Fitting a nanobody to the helical face of a Rop-like protein

A helical surface that mixes exposed leucines and a tyrosine with amides and charged groups poses a chemical problem: a binder has to cover the nonpolar parts while finding partners for any polar groups it shields from water. Here that surface belongs to a Rop-like protein from Pseudomonadota, and the binder is a 126-residue nanobody. Nothing has been assayed; all structures and effects on binding are model predictions.

Target sequence: MIPDYHSDDFATARLEDTVSLRSAAREARATLYAVLNRLELNDLDGEEQPYIDDCLGALAILEEALR

Starting nanobody: QVQLVESGGGLVQPGGSLRLSCAASGFTFNKYTMNWVRQPPGKGLEWVSGILAKTGAATYADSVEGRFTIIRDNDKKMVYLQMTSLKTEDTAVYYCAKDRENYGPPTGDPSYLDSEGQGTQVTVSS

Structure prediction before any mutation:
Amino acid sequence: MIPDYHSDDFATARLEDTVSLRSAAREARATLYAVLNRLELNDLDGEEQPYIDDCLGALAILEEALR
Amino acid sequence: QVQLVESGGGLVQPGGSLRLSCAASGFTFNKYTMNWVRQPPGKGLEWVSGILAKTGAATYADSVEGRFTIIRDNDKKMVYLQMTSLKTEDTAVYYCAKDRENYGPPTGDPSYLDSEGQGTQVTVSS
């Protein structure tokens, strides 16, 4: 008897991966927020602006993925 | 001295919307991360949302994400909380709070926040 392959098993595994990725993305977003907060407080003469810009870019990507 | 004056609370039905306002004075508003915290009946303070001073990046407690939006106006020294899809568990006194220097509360620990106002009551009930 040939095993019956169901799309439900594949869909279930894909859903579990998606939930894990969302959890990891939420943690990364929280870290970026904390880093941005510190960069803003310590930005003397705009020297931290390139790092702020990079973090904002990464945050925007995470926000879109978590929508 | 630091003053934070909350307003805009009221009685709404589940699924309803409400906008809270906070007028700030007595400190350099545009230097500090601002937050909303709430105190449900018979419970302790719970962090709701925060917004950074310079970039305006915002963060939310899991329980309100997708339903609440924090907004700040540095020129008017105002913070707002636009609430939608309100639930009975959102019933609380809501407080505006500023961060203490050099700390942001991304995990919702209100002991790191300065909350000076009387708060504004939000009641979500059928």
């Amino acid at each position: 008897m040939i095993p019956d392959y169901h799309s439900d098993d594949f869909a279930t595994a894909r859903l579990e991966d998606t939930v894990s990725l969302r959890s990891a993305a939420r943690e990364a977003r929280a870290t970026l927020y904390a880093v941005l907060n510190r960069l803003e407080l310590n930005d003397l003469d705009g020297e931290e602006q390139p790092y702020i810009d990079d973090c904002l870019g990464a945050l925007a990507i995470l926000e879109e993925a978590l929508r | 001295q630091v003053q934070l004056v909350e307003s805009g609370g009221g009685l709404v039905q589940p699924g309803g919307s409400l906008r809270l306002s906070c007028a700030a004075s007595g400190f350099t508003f545009n230097k500090y991360t601002m937050n909303w915290v709430r105190q449900p009946p018979g419970k302790g303070l719970e962090w709701v949302s925060g917004i950074l001073a310079k970039t305006g990046a915002a963060t939310y407690a899991d329980s309100v994400e997708g339903r609440f939006t924090i907004i700040r106006d540095n020129d008017k020294k105002m913070v707002y909380l636009q609430m939608t899809s309100l639930k009975t568990e959102d019933t609380a006194v809501y407080y505006c709070a500023k961060d203490r220097e050099n700390y942001g509360p991304p995990t919702g620990d209100p002991s790191y926040l300065d909350s000076e106002g009387q708060g504004t009551q939000v009641t979500v009930s059928s």

Numbering is sequential along each chain and follows no antibody scheme. In the starting model, binder residues 51 to 55 lie across target Tyr33, Leu36, Asn37 and Glu40. Each variant is compared with the baseline, meaning the best design so far.

1. With Lys54 to Asn and Asn102 to Leu introduced, predicted affinity falls, so the baseline stays. Binder Lys54 makes a salt bridge to target Asp43 and hydrogen bonds to target Glu40 and Gln49, while binder Asn102 only grazes target Leu41. The variant cannot be placed reliably. Losing the lysine's reach and charge is a plausible cause, but the two replacements are not separated.

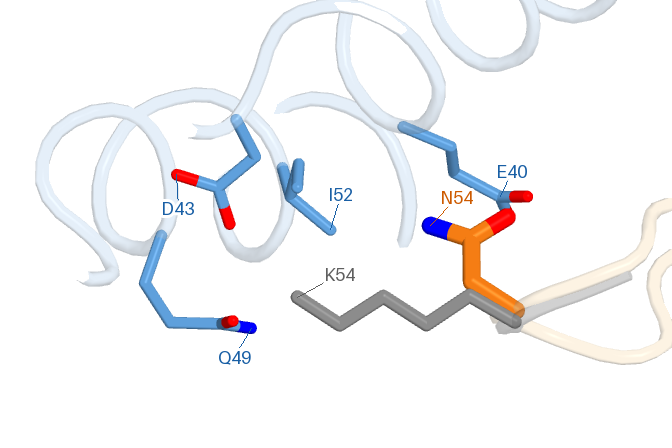
Lys54 to Asn, laid onto the earlier pose near target Glu40, Asp43 and Gln49, with the old side chain gray, the new one orange and target residues blue. Throughout, dashed lines are the polar contacts of just the one model drawn; the text goes by what most predictions agree on, which may be fewer bonds.

2. Introduced into the binder, Leu52 to Phe and Asn102 to Ser give a lower predicted affinity and are dropped. Binder Leu52 nestles among target Tyr33, Leu36, Asn37 and Glu40, and the variant has no convincing binding mode. A rigid ring may fit that space poorly, although the serine could also contribute.

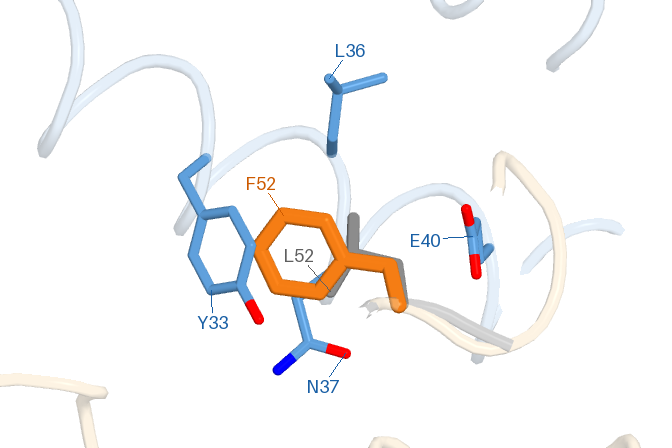
Leu52 to Phe, laid onto the earlier pose among target Tyr33, Leu36, Asn37 and Glu40.

3. When Tyr103 to Leu is introduced, the modelled complex is about as tight as before, and the baseline stands. The tyrosine brushes target Asn37 and Leu41; the leucine brushes target Asn37 and Arg38. Binder Asn102 gains a backbone hydrogen bond with target Asn37, but overall this looks like an exchange of one loose fit for another.

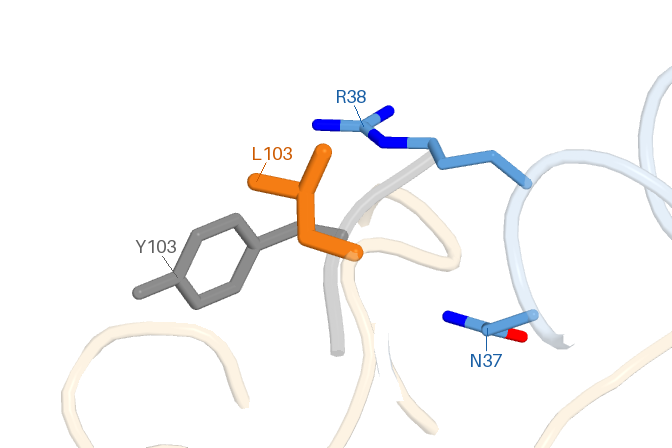
Tyr103 to Leu beside target Asn37 and Arg38.

4. Swapped into the baseline, Thr33 to Ala and Pro106 to Asn boost predicted binding, and both are carried forward. Binder position 33 gives up its hydrogen bond to target Asn37, and the light contact of binder position 106 shifts from target Ala30 and Ala34 to Ala34 and Asn37. Binder Gly50 gains a backbone hydrogen bond with target Tyr33. A smaller side chain or a loop freed from proline's constraint may let the binder settle better, but neither replacement can be credited alone.

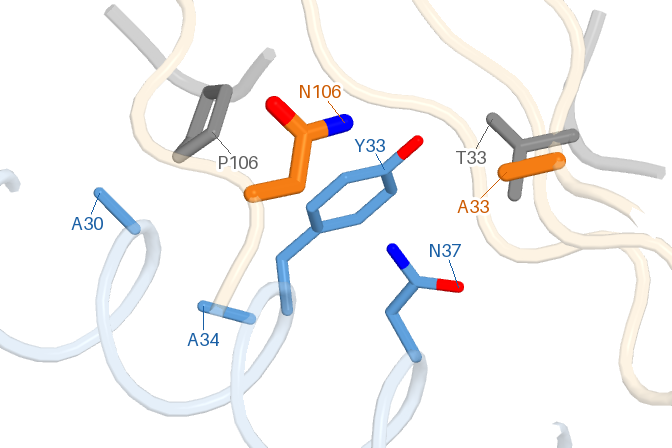
Thr33 to Ala and Pro106 to Asn near target Ala30, Tyr33, Ala34 and Asn37.

5. If the binder takes on Leu52 to Arg and Ala58 to Leu, its engagement is expected to be severely impaired, so neither is kept. No dependable arrangement emerges. Arginine would put a long, charged side chain where leucine meets target Tyr33 and Leu36, probably at a cost in desolvation. Added bulk at binder position 58, which skims target Tyr33 and Glu63, may matter too.

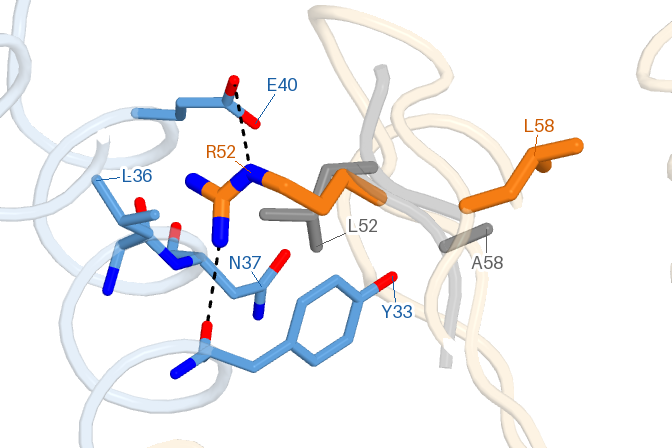
Leu52 to Arg and Ala58 to Leu with target Tyr33, Leu36, Asn37 and Glu40.

6. With Gly56 to Ile introduced, predicted affinity holds roughly steady, and glycine stays. The glycine has no lasting target contact and the isoleucine just reaches target Glu40, while binder Tyr32 loses its contact with target Leu41. There seems to be room for a side chain here, but little for it to grip.

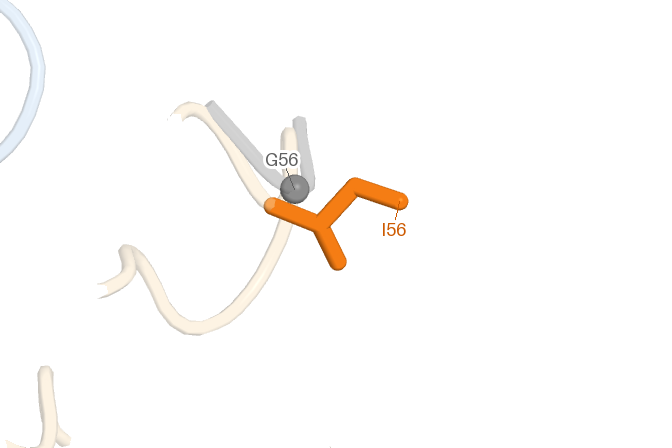
Gly56 to Ile, with no target residue close enough to be drawn.

7. Introduced together, Lys54 to Asn and Thr55 to Asn give a badly compromised predicted affinity and are discarded. Both original residues hydrogen bond to target Glu40, and the threonine also rests against target Leu56. The variant's position is uncertain. Asparagine can donate hydrogen bonds, but presumably cannot substitute for the lysine's charge or the threonine's compact pairing of hydroxyl and methyl groups.

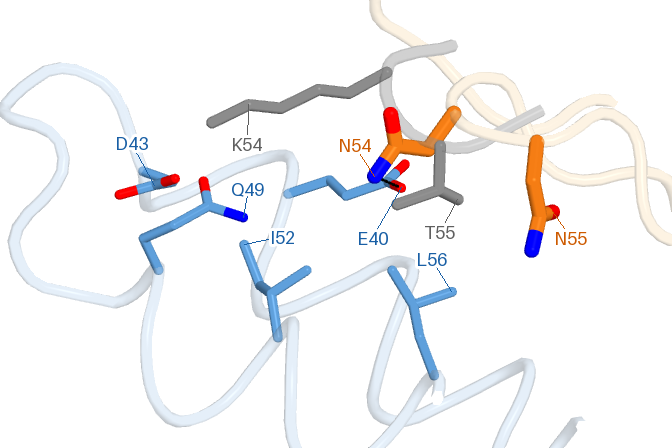
Lys54 to Asn and Thr55 to Asn near target Glu40, Asp43, Gln49 and Leu56.

8. When Ala57 to Val is introduced, the modelled complex is tighter, and this becomes the baseline. Alanine hardly reaches target Tyr33 and Leu59, whereas valine sits against both. Its extra methyl groups probably fill a hydrophobic gap, apparently outweighing the loss of the backbone hydrogen bond between binder Gly50 and target Tyr33.

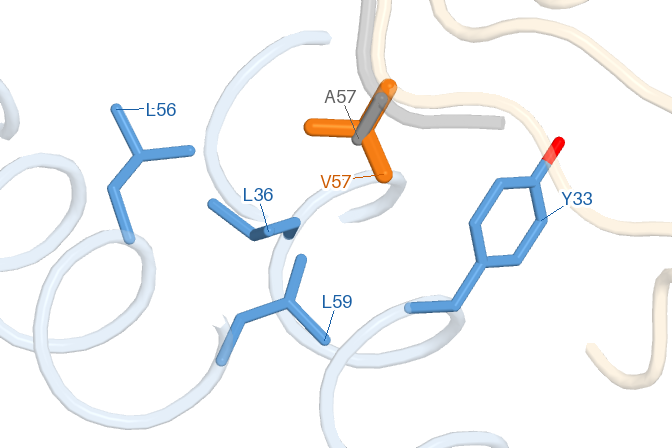
Ala57 to Val among target Tyr33, Leu36, Leu56 and Leu59.

9. Swapped into this baseline, Tyr103 to Leu leaves predicted binding essentially unaltered and is not adopted. A glancing contact with target Arg38 becomes a backbone hydrogen bond to it. Such a bond may earn little if it only replaces one made with water.

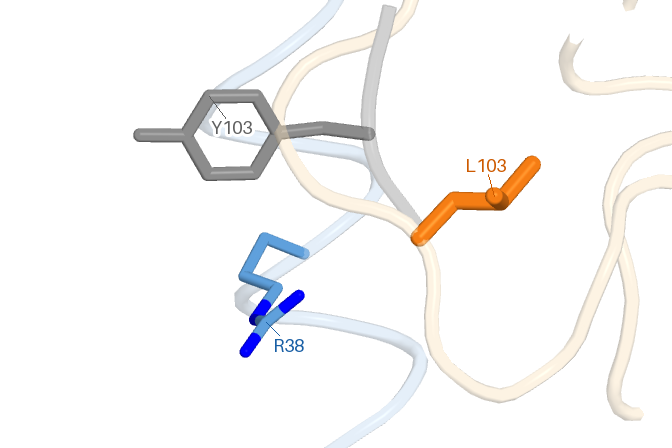
Tyr103 to Leu beside target Arg38, with the old binder laid onto the new pose.

10. If the binder takes on Gly50 to Ile, its engagement is predicted to be greatly impaired, so glycine remains. Binder Gly50 lies at the edge of target Tyr33, and with isoleucine the model finds no trustworthy placement. The position may need glycine's small size or its backbone freedom.

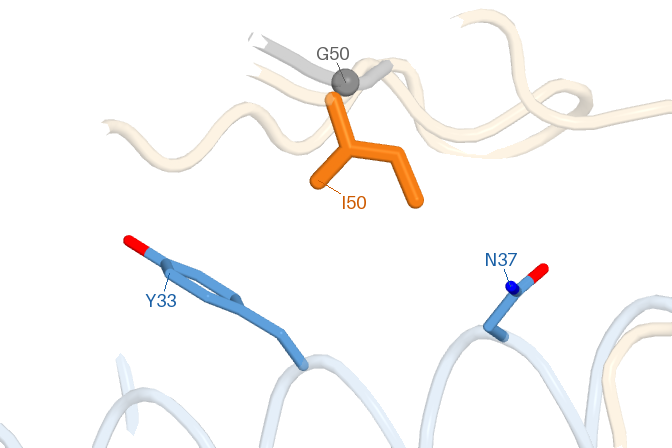
Gly50 to Ile near target Tyr33 and Asn37.

11. With Val57 to Leu and Thr59 to Val introduced, computed affinity falls sharply, and the baseline is unchanged. Both original residues lean on target Tyr33, and binder Val57 also meets target Leu59. The new contacts are unresolved. Leucine may overfill the space that valine suits, or the threonine hydroxyl may be missed.

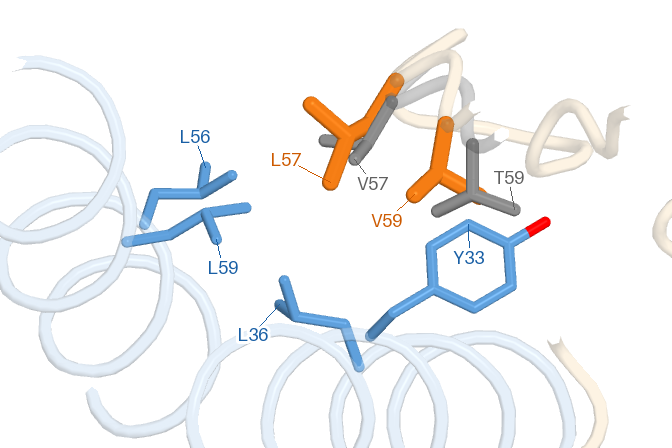
Val57 to Leu and Thr59 to Val with target Tyr33, Leu36, Leu56 and Leu59.

12. Introduced into the binder, Arg100 to Ser and Tyr103 to Leu give an improved predicted affinity, and both join the baseline. Binder Leu103 now lies against target Asn37, where the tyrosine only grazed target Arg38. Because the leucine alone is neutral on the same baseline in variant 9, the serine appears to make the difference, alone or in partnership with it. Neither residue at binder position 100 contacts the target consistently, so the effect may be indirect, through loop shape or charge.

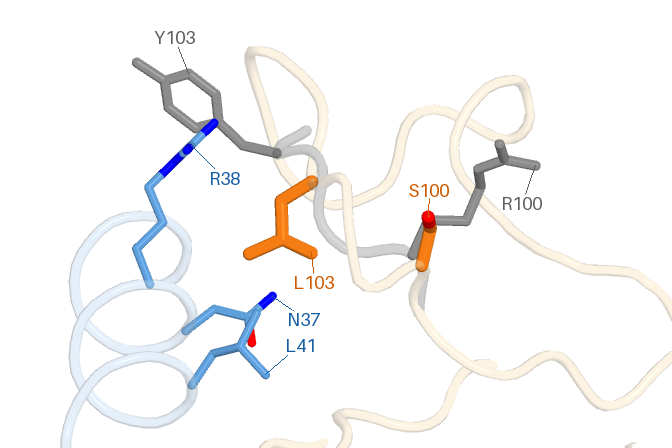
Tyr103 to Leu and Arg100 to Ser near target Asn37, Arg38 and Leu41.

13. When Ile51 to Thr and Leu52 to Ser are introduced, the modelled complex is much weaker, and both are rejected. Binder position 51 keeps its backbone hydrogen bond with target Tyr33, but the serine retains only target Leu36 of the leucine's partners. Binder Val57 shifts from target Leu59 to Leu36, and binder Asp99 loses its hydrogen bond to target Asn37. This suggests an underfilled centre, though the threonine may share the blame.

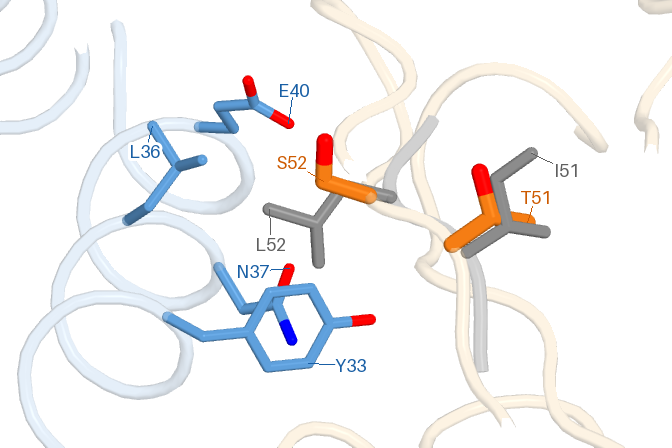
Leu52 to Ser and Ile51 to Thr with target Tyr33, Leu36, Asn37 and Glu40.

14. Swapped into the baseline, Thr59 to Trp and Leu103 to Gln strongly impair predicted binding and are not retained. Tryptophan keeps the contact with target Tyr33 and adds target Arg29 and Ala30. However, glutamine only skims target Ala34 and Asn37, giving up the leucine's closer fit, and binder Glu65 loses a salt bridge to target Arg26. The broader contact at one position apparently fails to offset the losses elsewhere.

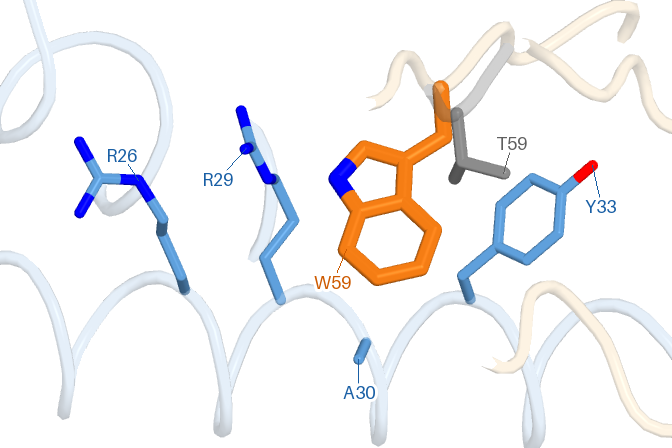
Thr59 to Trp beside target Arg26, Arg29, Ala30 and Tyr33.

15. If the binder takes on Thr55 to Lys, its engagement is expected to suffer badly, so threonine stays. A positive charge near target Glu40 sounds attractive, but binder Thr55 already hydrogen bonds to that glutamate through both backbone and side chain, while touching target Leu56. The lysine variant yields no reliable complex, suggesting that short-range geometry matters more here than opposite charge.

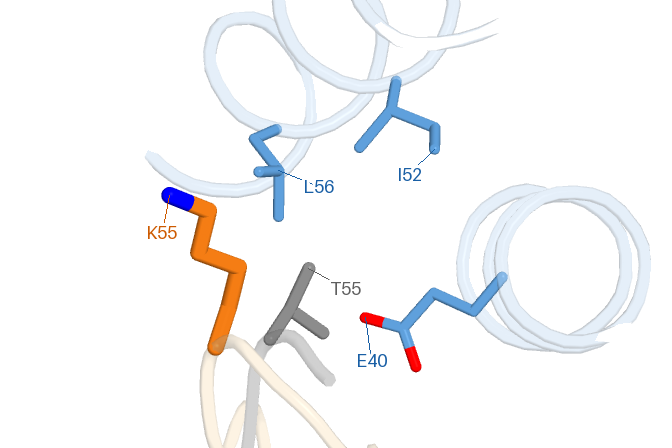
Thr55 to Lys near target Glu40, Ile52 and Leu56.

16. With Ala33 to Phe and Asp99 to Lys introduced, predicted affinity drops steeply, and neither is carried forward. Binder Ala33 lightly contacts target Tyr33 and Asn37, and binder Asp99 hydrogen bonds to that same asparagine. With no settled structure for the variant, crowding by the ring and loss of a hydrogen bond acceptor are both plausible explanations.

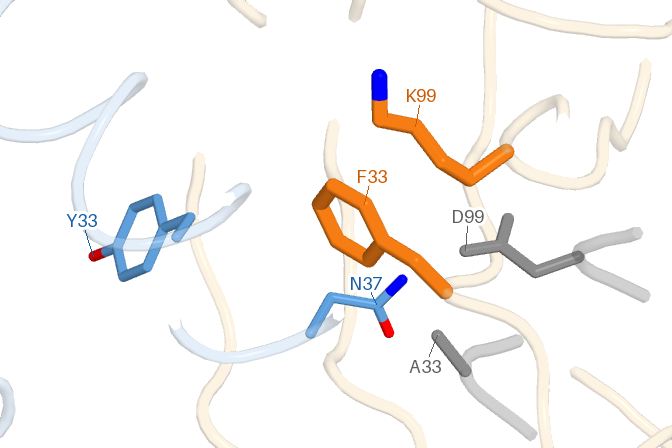
Ala33 to Phe and Asp99 to Lys with target Tyr33 and Asn37.

17. Introduced together, Val57 to Leu and Thr59 to Tyr give a far poorer predicted affinity, leaving the baseline in place. Both enlarge side chains already in contact with target Tyr33, and no clear binding mode results. The leucine is shared with variant 11, which makes it a suspect, but it is not tested alone.

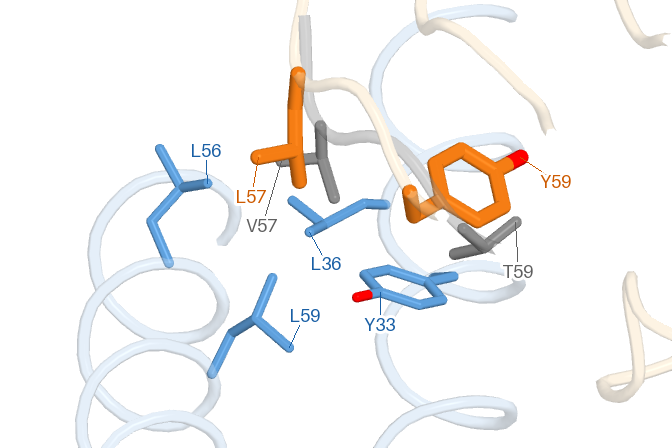
Val57 to Leu and Thr59 to Tyr with target Tyr33, Leu36, Leu56 and Leu59.

18. When Leu52 to Phe and Leu103 to Phe are introduced, the complex is predicted to be much weaker, so both leucines stay. They each press against target Asn37, and the model cannot position the aromatic variant with confidence. As in variant 2, a ring at binder position 52 may be too bulky, though again a second replacement clouds the comparison.

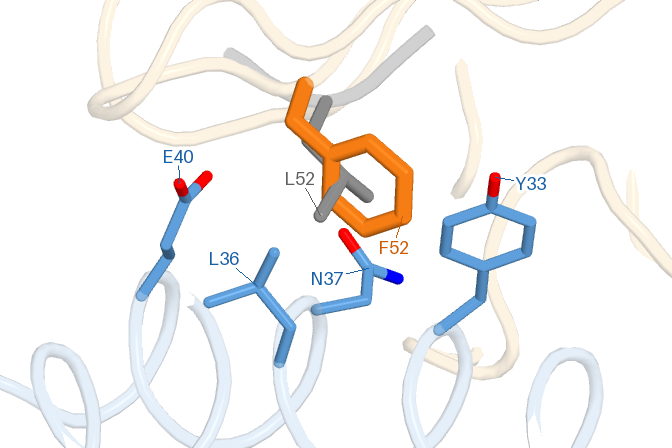
Leu52 to Phe among target Tyr33, Leu36, Asn37 and Glu40.

19. Swapped into the baseline, Gly50 to Ala severely impairs predicted binding and is dropped. The glycine's faint contact with target Tyr33 disappears. That tyrosine also loses its backbone hydrogen bond with binder Ile51 and its packing with binder Leu52, bonding instead to the backbone of binder Ala58. Together with variant 10, this suggests that even a methyl group here disturbs the tyrosine's seat.

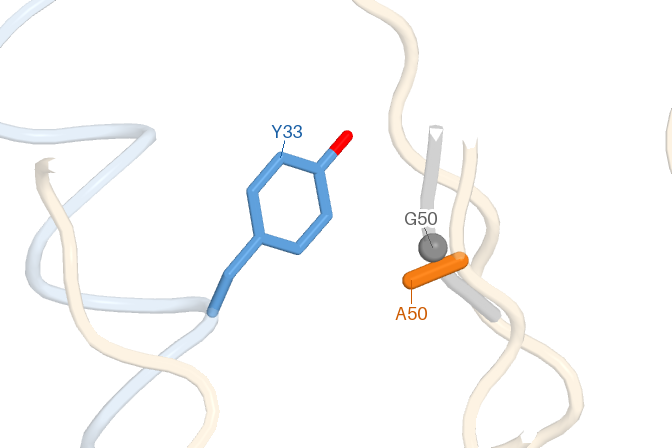
Gly50 to Ala beside target Tyr33.

The best design overall is variant 12, which carries Thr33 to Ala, Ala57 to Val, Arg100 to Ser, Tyr103 to Leu and Pro106 to Asn. Its predicted binding is far better than that of the start, with moderate confidence in the modelled interface.

Final sequence: QVQLVESGGGLVQPGGSLRLSCAASGFTFNKYAMNWVRQPPGKGLEWVSGILAKTGVATYADSVEGRFTIIRDNDKKMVYLQMTSLKTEDTAVYYCAKDSENLGPNTGDPSYLDSEGQGTQVTVSS

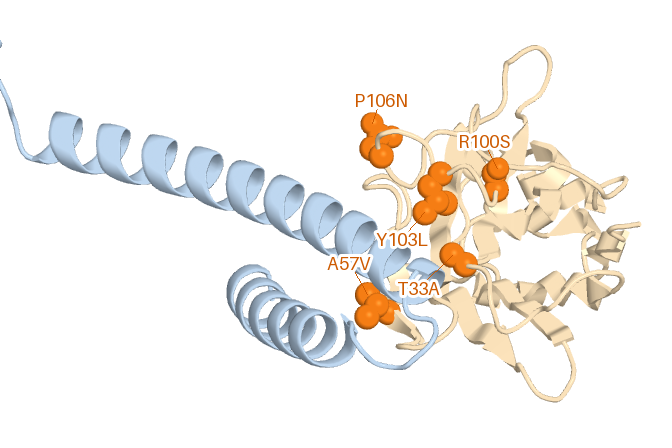
The whole final complex, with the target pale blue, the binder pale orange and side chains that differ from the start as orange spheres.

The predictions favor a closely sized hydrophobic fit around target Tyr33, Leu36 and Leu59. On the binder, that means leucine at 52, valine at 57, threonine at 59 and glycine at 50, with the Ile51 backbone hydrogen bonding to the tyrosine. They also favor holding target Glu40 with the backbone of binder residues 53 to 55 and the Thr55 hydroxyl, while binder Lys54 reaches target Asp43 and Gln49.

Around target Asn37, the favored binder combines a small Ala33, a hydrogen-bonding Asp99 and Leu103 accompanied by Ser100. At the rim, binder Asp62 and Glu65 pair with target Arg26, and Glu65 also with target Arg29, although no variant tests those positions. The clearest things to avoid in the binder are a side chain at 50 and lysine at 55. Paired replacements also argue against aromatic, charged or small polar residues at 52, losing the lysine at 54, going beyond valine at 57, and large rings at 33 or 59.